Q: What is the target, and where does the binder sit?

A: It is the 5-NmdU N-acetyltransferase of Pseudomonas phage PaMx11. The site spans a helical stretch with exposed hydrophobic residues, neighbouring strands and charged loops.

Q: The target sequence is: MIVVRKALPEEHKEILQVAKQSKYTKDFSNQVMFSSEAAYNKGWIHVAEHEGEIRGFYCIREKVRAPETVLYFIGVAQEAKGLGLGKKLIEHIMATTRHRRLTLNVNKQNEEARAFYDRLGFTVAGESLGGEGLALFKEW

The starting 76-residue minibinder is: SREEEIRAQLAPIKELAKKIGGDSLLDAVNDVNIHEPDFPFDVVQVFFTKGYKALRNHPLYSELAGHLRDLLDKFF

Computed backbone of the complex, before any changes:
Amino acid sequence: MIVVRKALPEEHKEILQVAKQSKYTKDFSNQVMFSSEAAYNKGWIHVAEHEGEIRGFYCIREKVRAPETVLYFIGVAQEAKGLGLGKKLIEHIMATTRHRRLTLNVNKQNEEARAFYDRLGFTVAGESLGGEGLALFKEW
Amino acid sequence: SREEEIRAQLAPIKELAKKIGGDSLLDAVNDVNIHEPDFPFDVVQVFFTKGYKALRNHPLYSELAGHLRDLLDKFF
């Protein structure tokens, strides 16, 4: 039912359609990352399919000189909320990334995302996003 | 040389960083270690984190995004 797989570069517009459904994931930074082949070639962009449709995505970066993976973006389509796609996407990162530390930034006002990461065992490391966000991490 | 090419590609990005987020954002771009193999993602990340507030709704973002994509495609 739910399949997490590598994204293809030609799918970037479909991924962006999911991304624009959240005020915290619709900025131009998504357009830069998803319009370049660099992250696709590294396997850093994945999608979650539900019933043959792209309903979720993530974009990561596996750092070279630090033993950590950065989660740049994660999104779930509004019509697919409540299906556990977000959890499956995080679990897929943790199962497949080369590192054992995952870091991210979340807007302080994004209470839904903060609760989501808290339930998944992420820890607050400090402030980020110019004071508008929290830096979170999880190690395993 | 590769280093000269990187610096030429970064010049318009640095000019835009200063226009968008002032010396603070420019300093953050200047702090990126261009000798790291994946440094173009560090440059993008500066704008995505330190530049987050300044970049929202900024009229120069489309121009910046073009330069950032070129940096990724050329050096990664």

How are its mutants judged?

A: Each is compared with the working design, the best so far. All structures and outcomes are computed predictions, not laboratory measurements.

Q: Binder loop residue D38 salt-bridges target R61 and touches target V64. Does D38->E improve or spoil binding?

A: Neither, it seems, in the prediction. Glutamate keeps both contacts, suggesting that either acid fits. D38 stays.

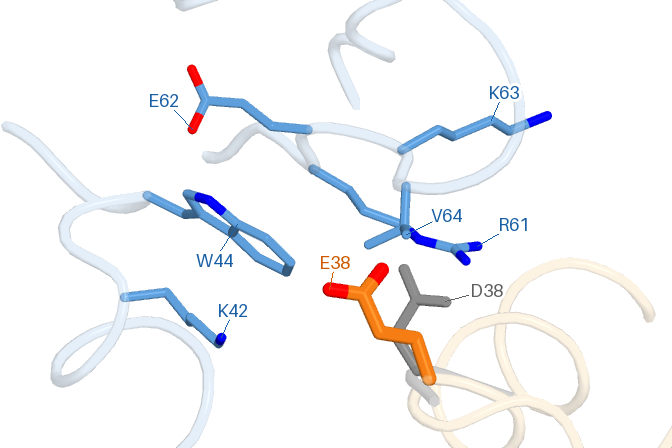
D38->E near target R61 and V64, with the old side chain gray, the new one orange and target residues blue. Each close-up shows one of several predicted models, with close polar atoms joined by dashes; some don't hold up in repeat predictions, and the text doesn't count them.

Q: L72, in binder helix 4, rests against target S36. Does L72->F damage the interface?

A: No, predicted binding holds. The ring also reaches target V32, but hydrogen bonds elsewhere to target R61 and S36 disappear, perhaps cancelling the gain. L72 stays.

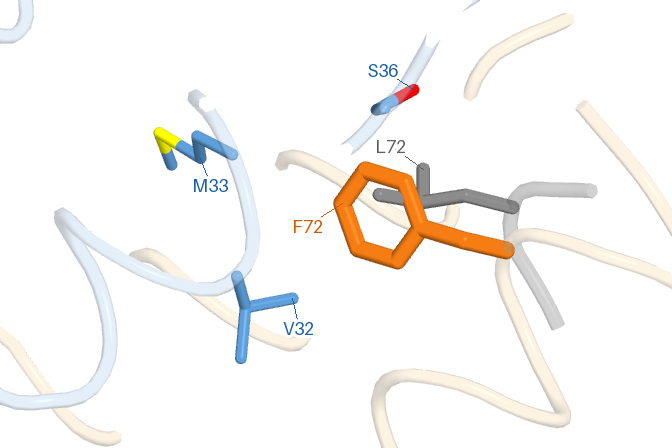
L72->F beside target V32, M33 and S36.

Q: On the same helix, R69 lies against target S35 and S36. Does R69->S push affinity up or down?

A: Neither direction, as modelled. Serine only grazes target V32, S35 and S36, so arginine's packing seems dispensable. The working design is unchanged.

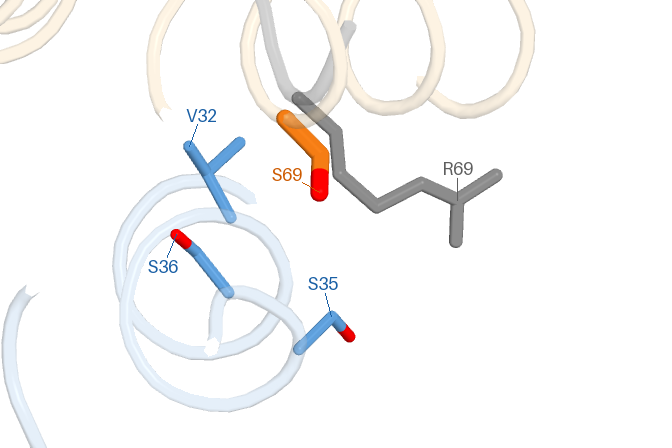
R69->S beside target V32, S35 and S36.

Q: In binder helix 3, F41 contacts target M33, W44, R61 and Y72, while F48 meets target S29, Y72 and F73. Would F41->K with F48->V bind better or worse?

A: Far worse, by prediction, and the mutant is dropped. No reliable pose emerges. Putting charge among hydrophobic neighbours and shrinking a ring could both contribute.

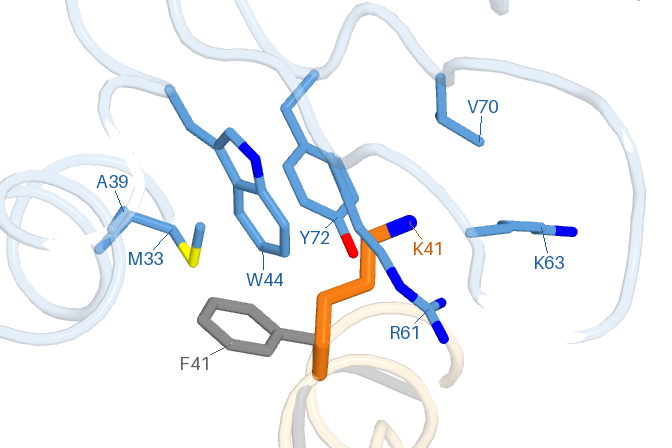
F41->K, overlaid on the earlier pose, near target M33, W44 and R61.

Q: Binder Y52, a turn beyond F48, touches target L129. Assess whether F48->M with Y52->P damages binding.

A: It does; predicted binding suffers greatly, and neither is kept. The binder cannot be placed confidently. Proline may disrupt helix 3, though losing the F48 ring could also matter.

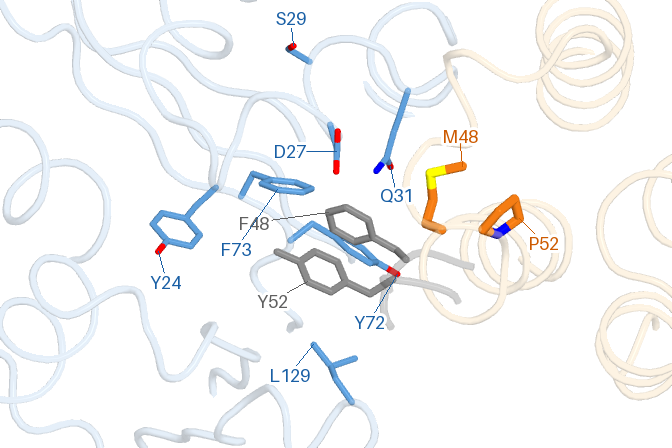
F48->M and Y52->P with target S29, Y72, F73 and L129.

Q: D42, in binder helix 3, salt-bridges target R61. Is D42->K an upgrade or a downgrade?

A: A large predicted downgrade, with no trustworthy pose. Lysine probably turns attraction to that arginine into repulsion. D42 stays.

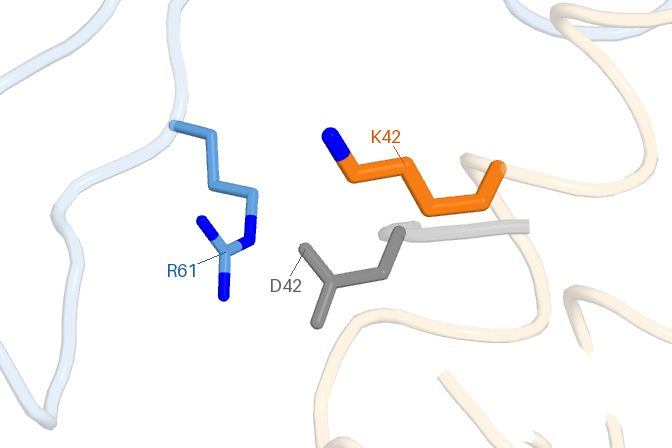
D42->K beside target R61.

Q: The binder's terminal F76 lies against target A38, K42 and W44. Does F76->M improve or spoil binding?

A: It is predicted to improve it. Methionine touches only target A38, while binder Y52 gains contact with target E132. The ring may have been too bulky for this edge. M76 joins the working design.

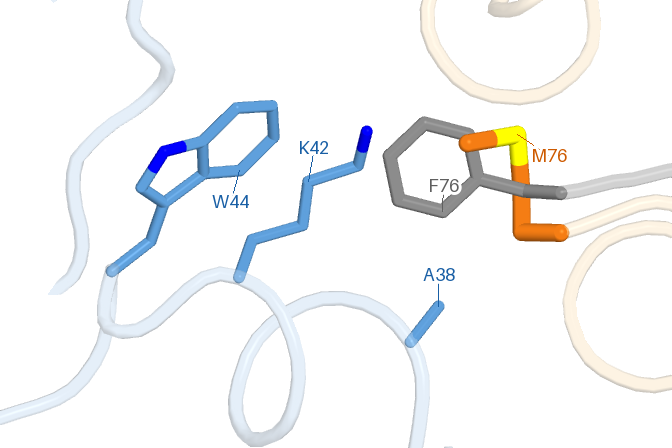
F76->M near target A38, K42 and W44.

Q: Binder loop residue E36 salt-bridges target R65, as D42 does target R61. Does E36->Q with D42->K damage the interface?

A: Yes, modelled binding suffers severely, and both are discarded. The pose is uncertain. D42->K was already very costly alone, so this says little about E36->Q.

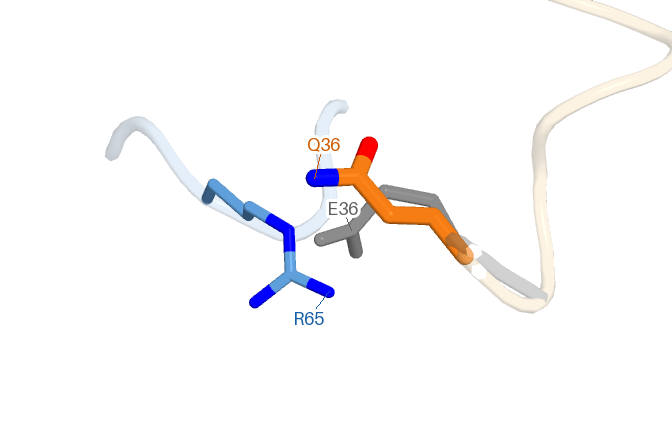
E36->Q beside target R65.

Q: Y61, in binder helix 4, touches target F28 and hydrogen-bonds to target Q31 and the backbone of target D27 and F28. Does Y61->F push affinity up or down?

A: Neither, by prediction. Phenylalanine packs against all three, suggesting the hydroxyl adds little. The working design is unchanged.

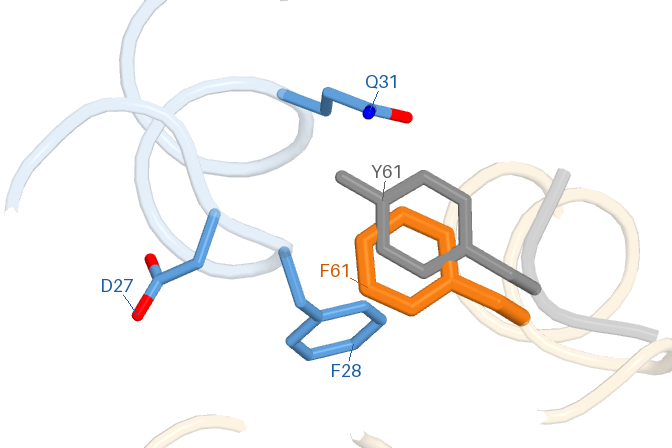
Y61->F beside target D27, F28 and Q31.

Q: In binder helix 3, T49 grazes target N105 and L129, while Y52 hydrogen-bonds to target N107 and touches target L129 and E132. Would T49->I with Y52->N bind better or worse?

A: Worse, as computed, so neither is kept. Isoleucine finds no steady contact, and asparagine only brushes target D27. Binder Q45 and R56 lose their bonds to target R61 and E132, respectively. Losing tyrosine's reach is a plausible cause, but is not isolated.

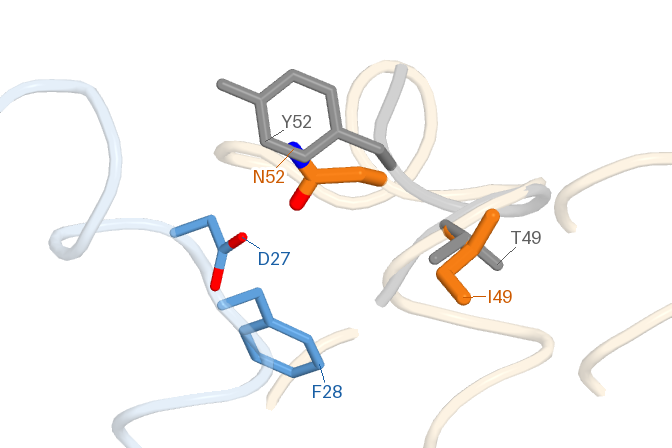
T49->I and Y52->N with target D27 and F28, the old binder overlaid on the new pose.

Q: In binder helix 4, L64 touches target F28, and R69 contacts target S35 and S36. Assess whether L64->W with R69->V damages binding.

A: It does; predicted binding falls sharply, and both are dropped. With no dependable pose, the cause is unclear. Tryptophan may crowd target F28, and valine suits helices poorly.

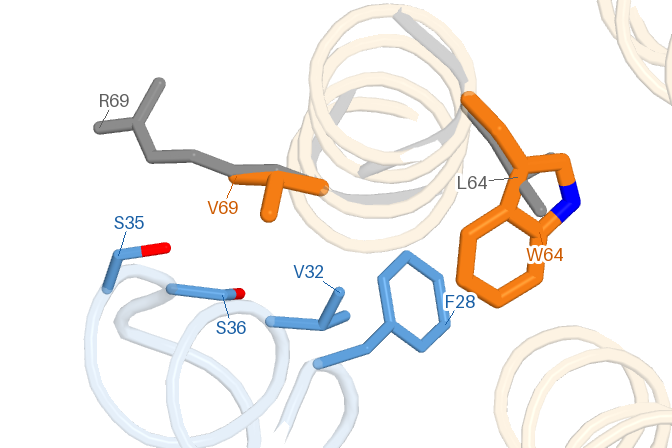
L64->W and R69->V, overlaid on the earlier pose, near target F28, S35 and S36.

Q: Binder F48 now touches target S29 and Y72, and binder L72 meets target S36. Is F48->S with L72->H an upgrade or a downgrade?

A: A steep computed downgrade, so neither stays. Serine hydrogen-bonds to target S29, while histidine bonds to target S36 and touches target M33, A38 and A39. Binder Y52 loses target N107 and L129. The new polar bonds probably cannot replace hydrophobic packing.

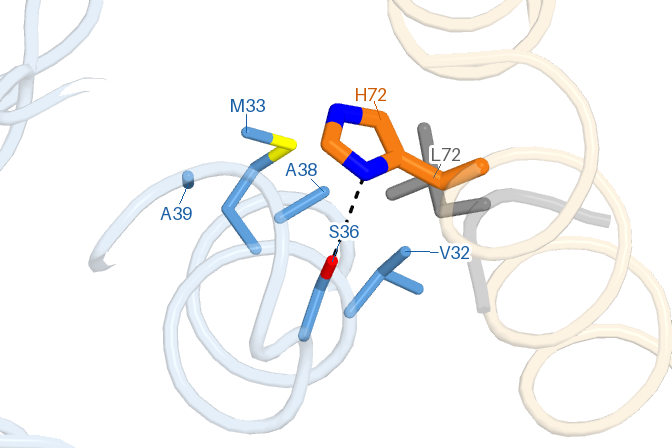
L72->H among target M33, S36, A38 and A39.

Q: Binder M76 rests on target A38. Does M76->A improve or spoil binding?

A: It is expected to improve it. Alanine hardly reaches target A38, while binder F41 gains target K42. A smaller terminus may let its neighbours settle closer. A76 is carried forward.

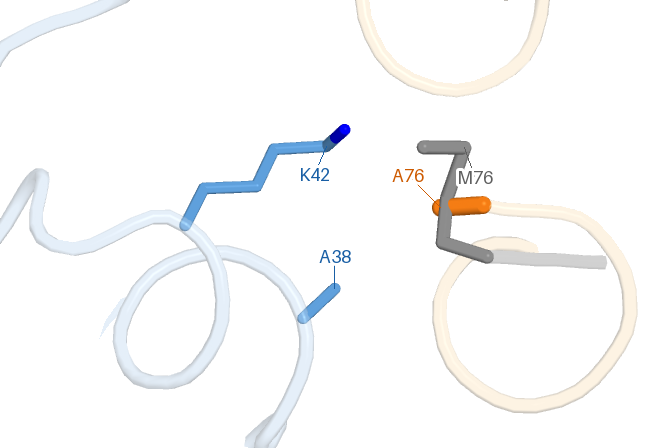
M76->A near target A38 and K42.

Q: L55, in binder helix 3, touches target F28. Does L55->F damage the interface?

A: Yes, predicted binding suffers. Phenylalanine touches the same residue, so the contacts do not explain the loss. L55 stays.

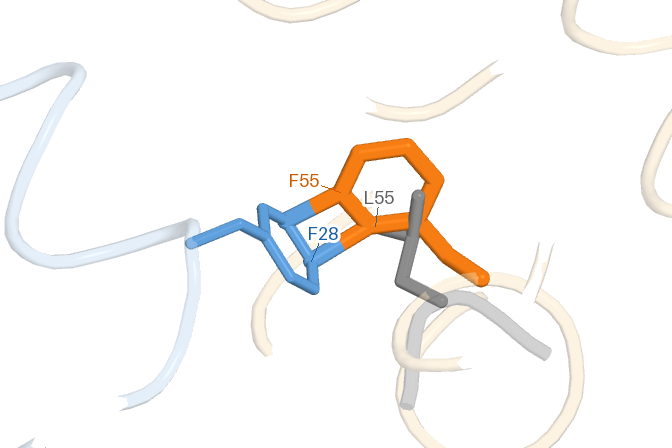
L55->F beside target F28.

Q: Binder F41 sits among target M33, A38, K42, W44 and R61, and binder Q45 hydrogen-bonds to target R61 and Y72. Does F41->L with Q45->R push affinity up or down?

A: Far down, as modelled, and both are rejected. Leucine retains target M33, W44 and R61, while arginine touches target Y72 but loses both hydrogen bonds. Positive charge near target R61 may be to blame, as may the missing ring.

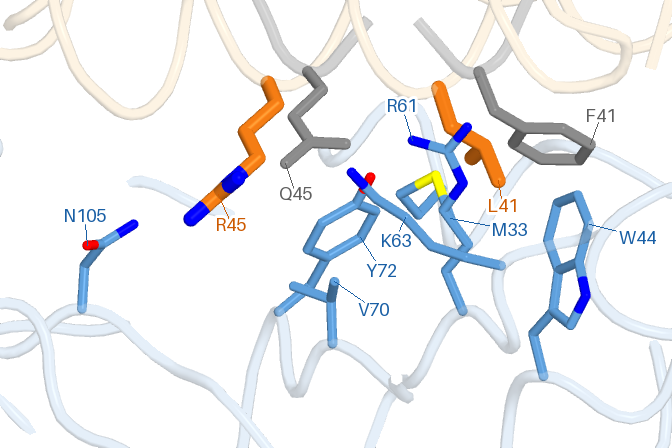
F41->L and Q45->R among target M33, W44, R61 and Y72.

Q: Binder D38 touches target V64, and D73 in binder helix 4 hydrogen-bonds to target S36. Would D38->S with D73->T bind better or worse?

A: Much worse, by prediction, so both aspartates stay. Serine merely skims target R61, and threonine target S36. The cost could come from removing an acid near basic residues, losing the hydrogen bond, or both.

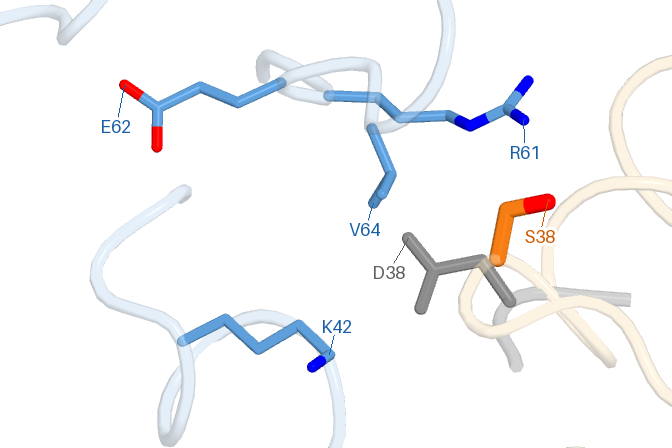
D38->S near target R61 and V64.

Q: Binder Q45 hydrogen-bonds to target R61 and Y72, and binder Y61 to the backbone of target F28 and S29. Assess whether Q45->D with Y61->A damages binding.

A: It doesn't; predicted binding improves greatly, and both are kept. Aspartate bonds to target Y72, alanine scarcely meets target F28, and binder D38 gains hydrogen bonds to the backbone of target V64 and R65. Extra negative charge may suit this basic patch, or reduced bulk may let the binder reseat. Neither substitution can be credited alone.

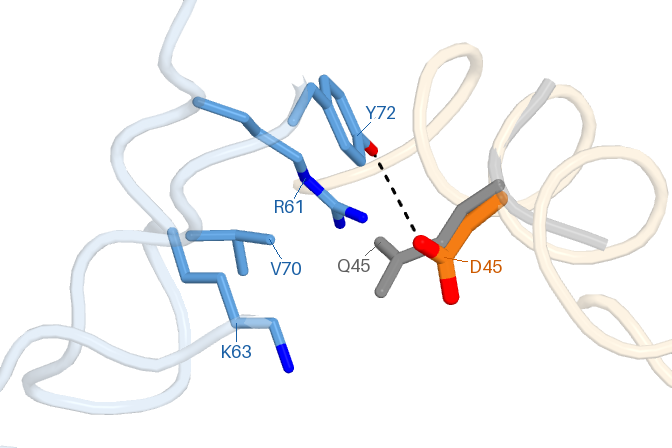
Q45->D near target R61, K63 and Y72.

Q: Which design comes out best overall?

A: The one carrying Q45->D, Y61->A and F76->A, with a confidently modelled interface and far better predicted binding than the start. Its sequence is: SREEEIRAQLAPIKELAKKIGGDSLLDAVNDVNIHEPDFPFDVVDVFFTKGYKALRNHPLASELAGHLRDLLDKFA

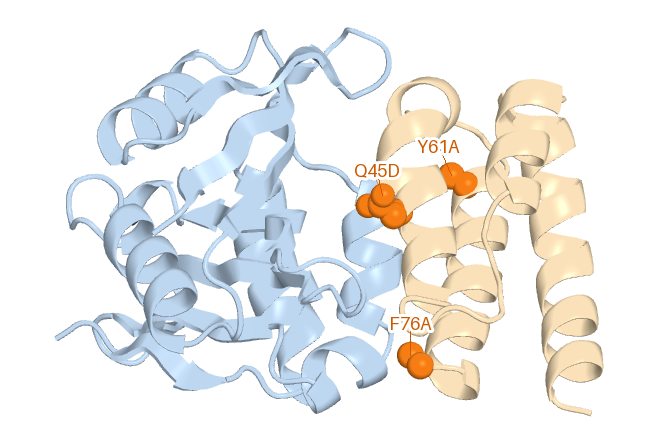
The final complex, with the target pale blue, the binder pale orange and side chains differing from the start as orange spheres.

Q: What does this target want from a binder?

A: The predictions favor acids facing target R61, most clearly binder D42, with either acid at binder position 38 and D45 nearby. Binder E36 and R56 add salt bridges to target R65 and E132, respectively.

They also favor an aromatic core, though the evidence comes from paired substitutions: binder F41 against target M33 and W44, binder F48 against target Y72 and F73, and binder Y52 against target L129. Around target F28, they favor binder leucines at 55 and 64, with alanine at 61 when paired with D45. Binder position 76 does best small.

They disfavor positive charge near target R61 and phenylalanine at binder position 55. Proline in helix 3 and small or polar replacements for the core rings also look best avoided.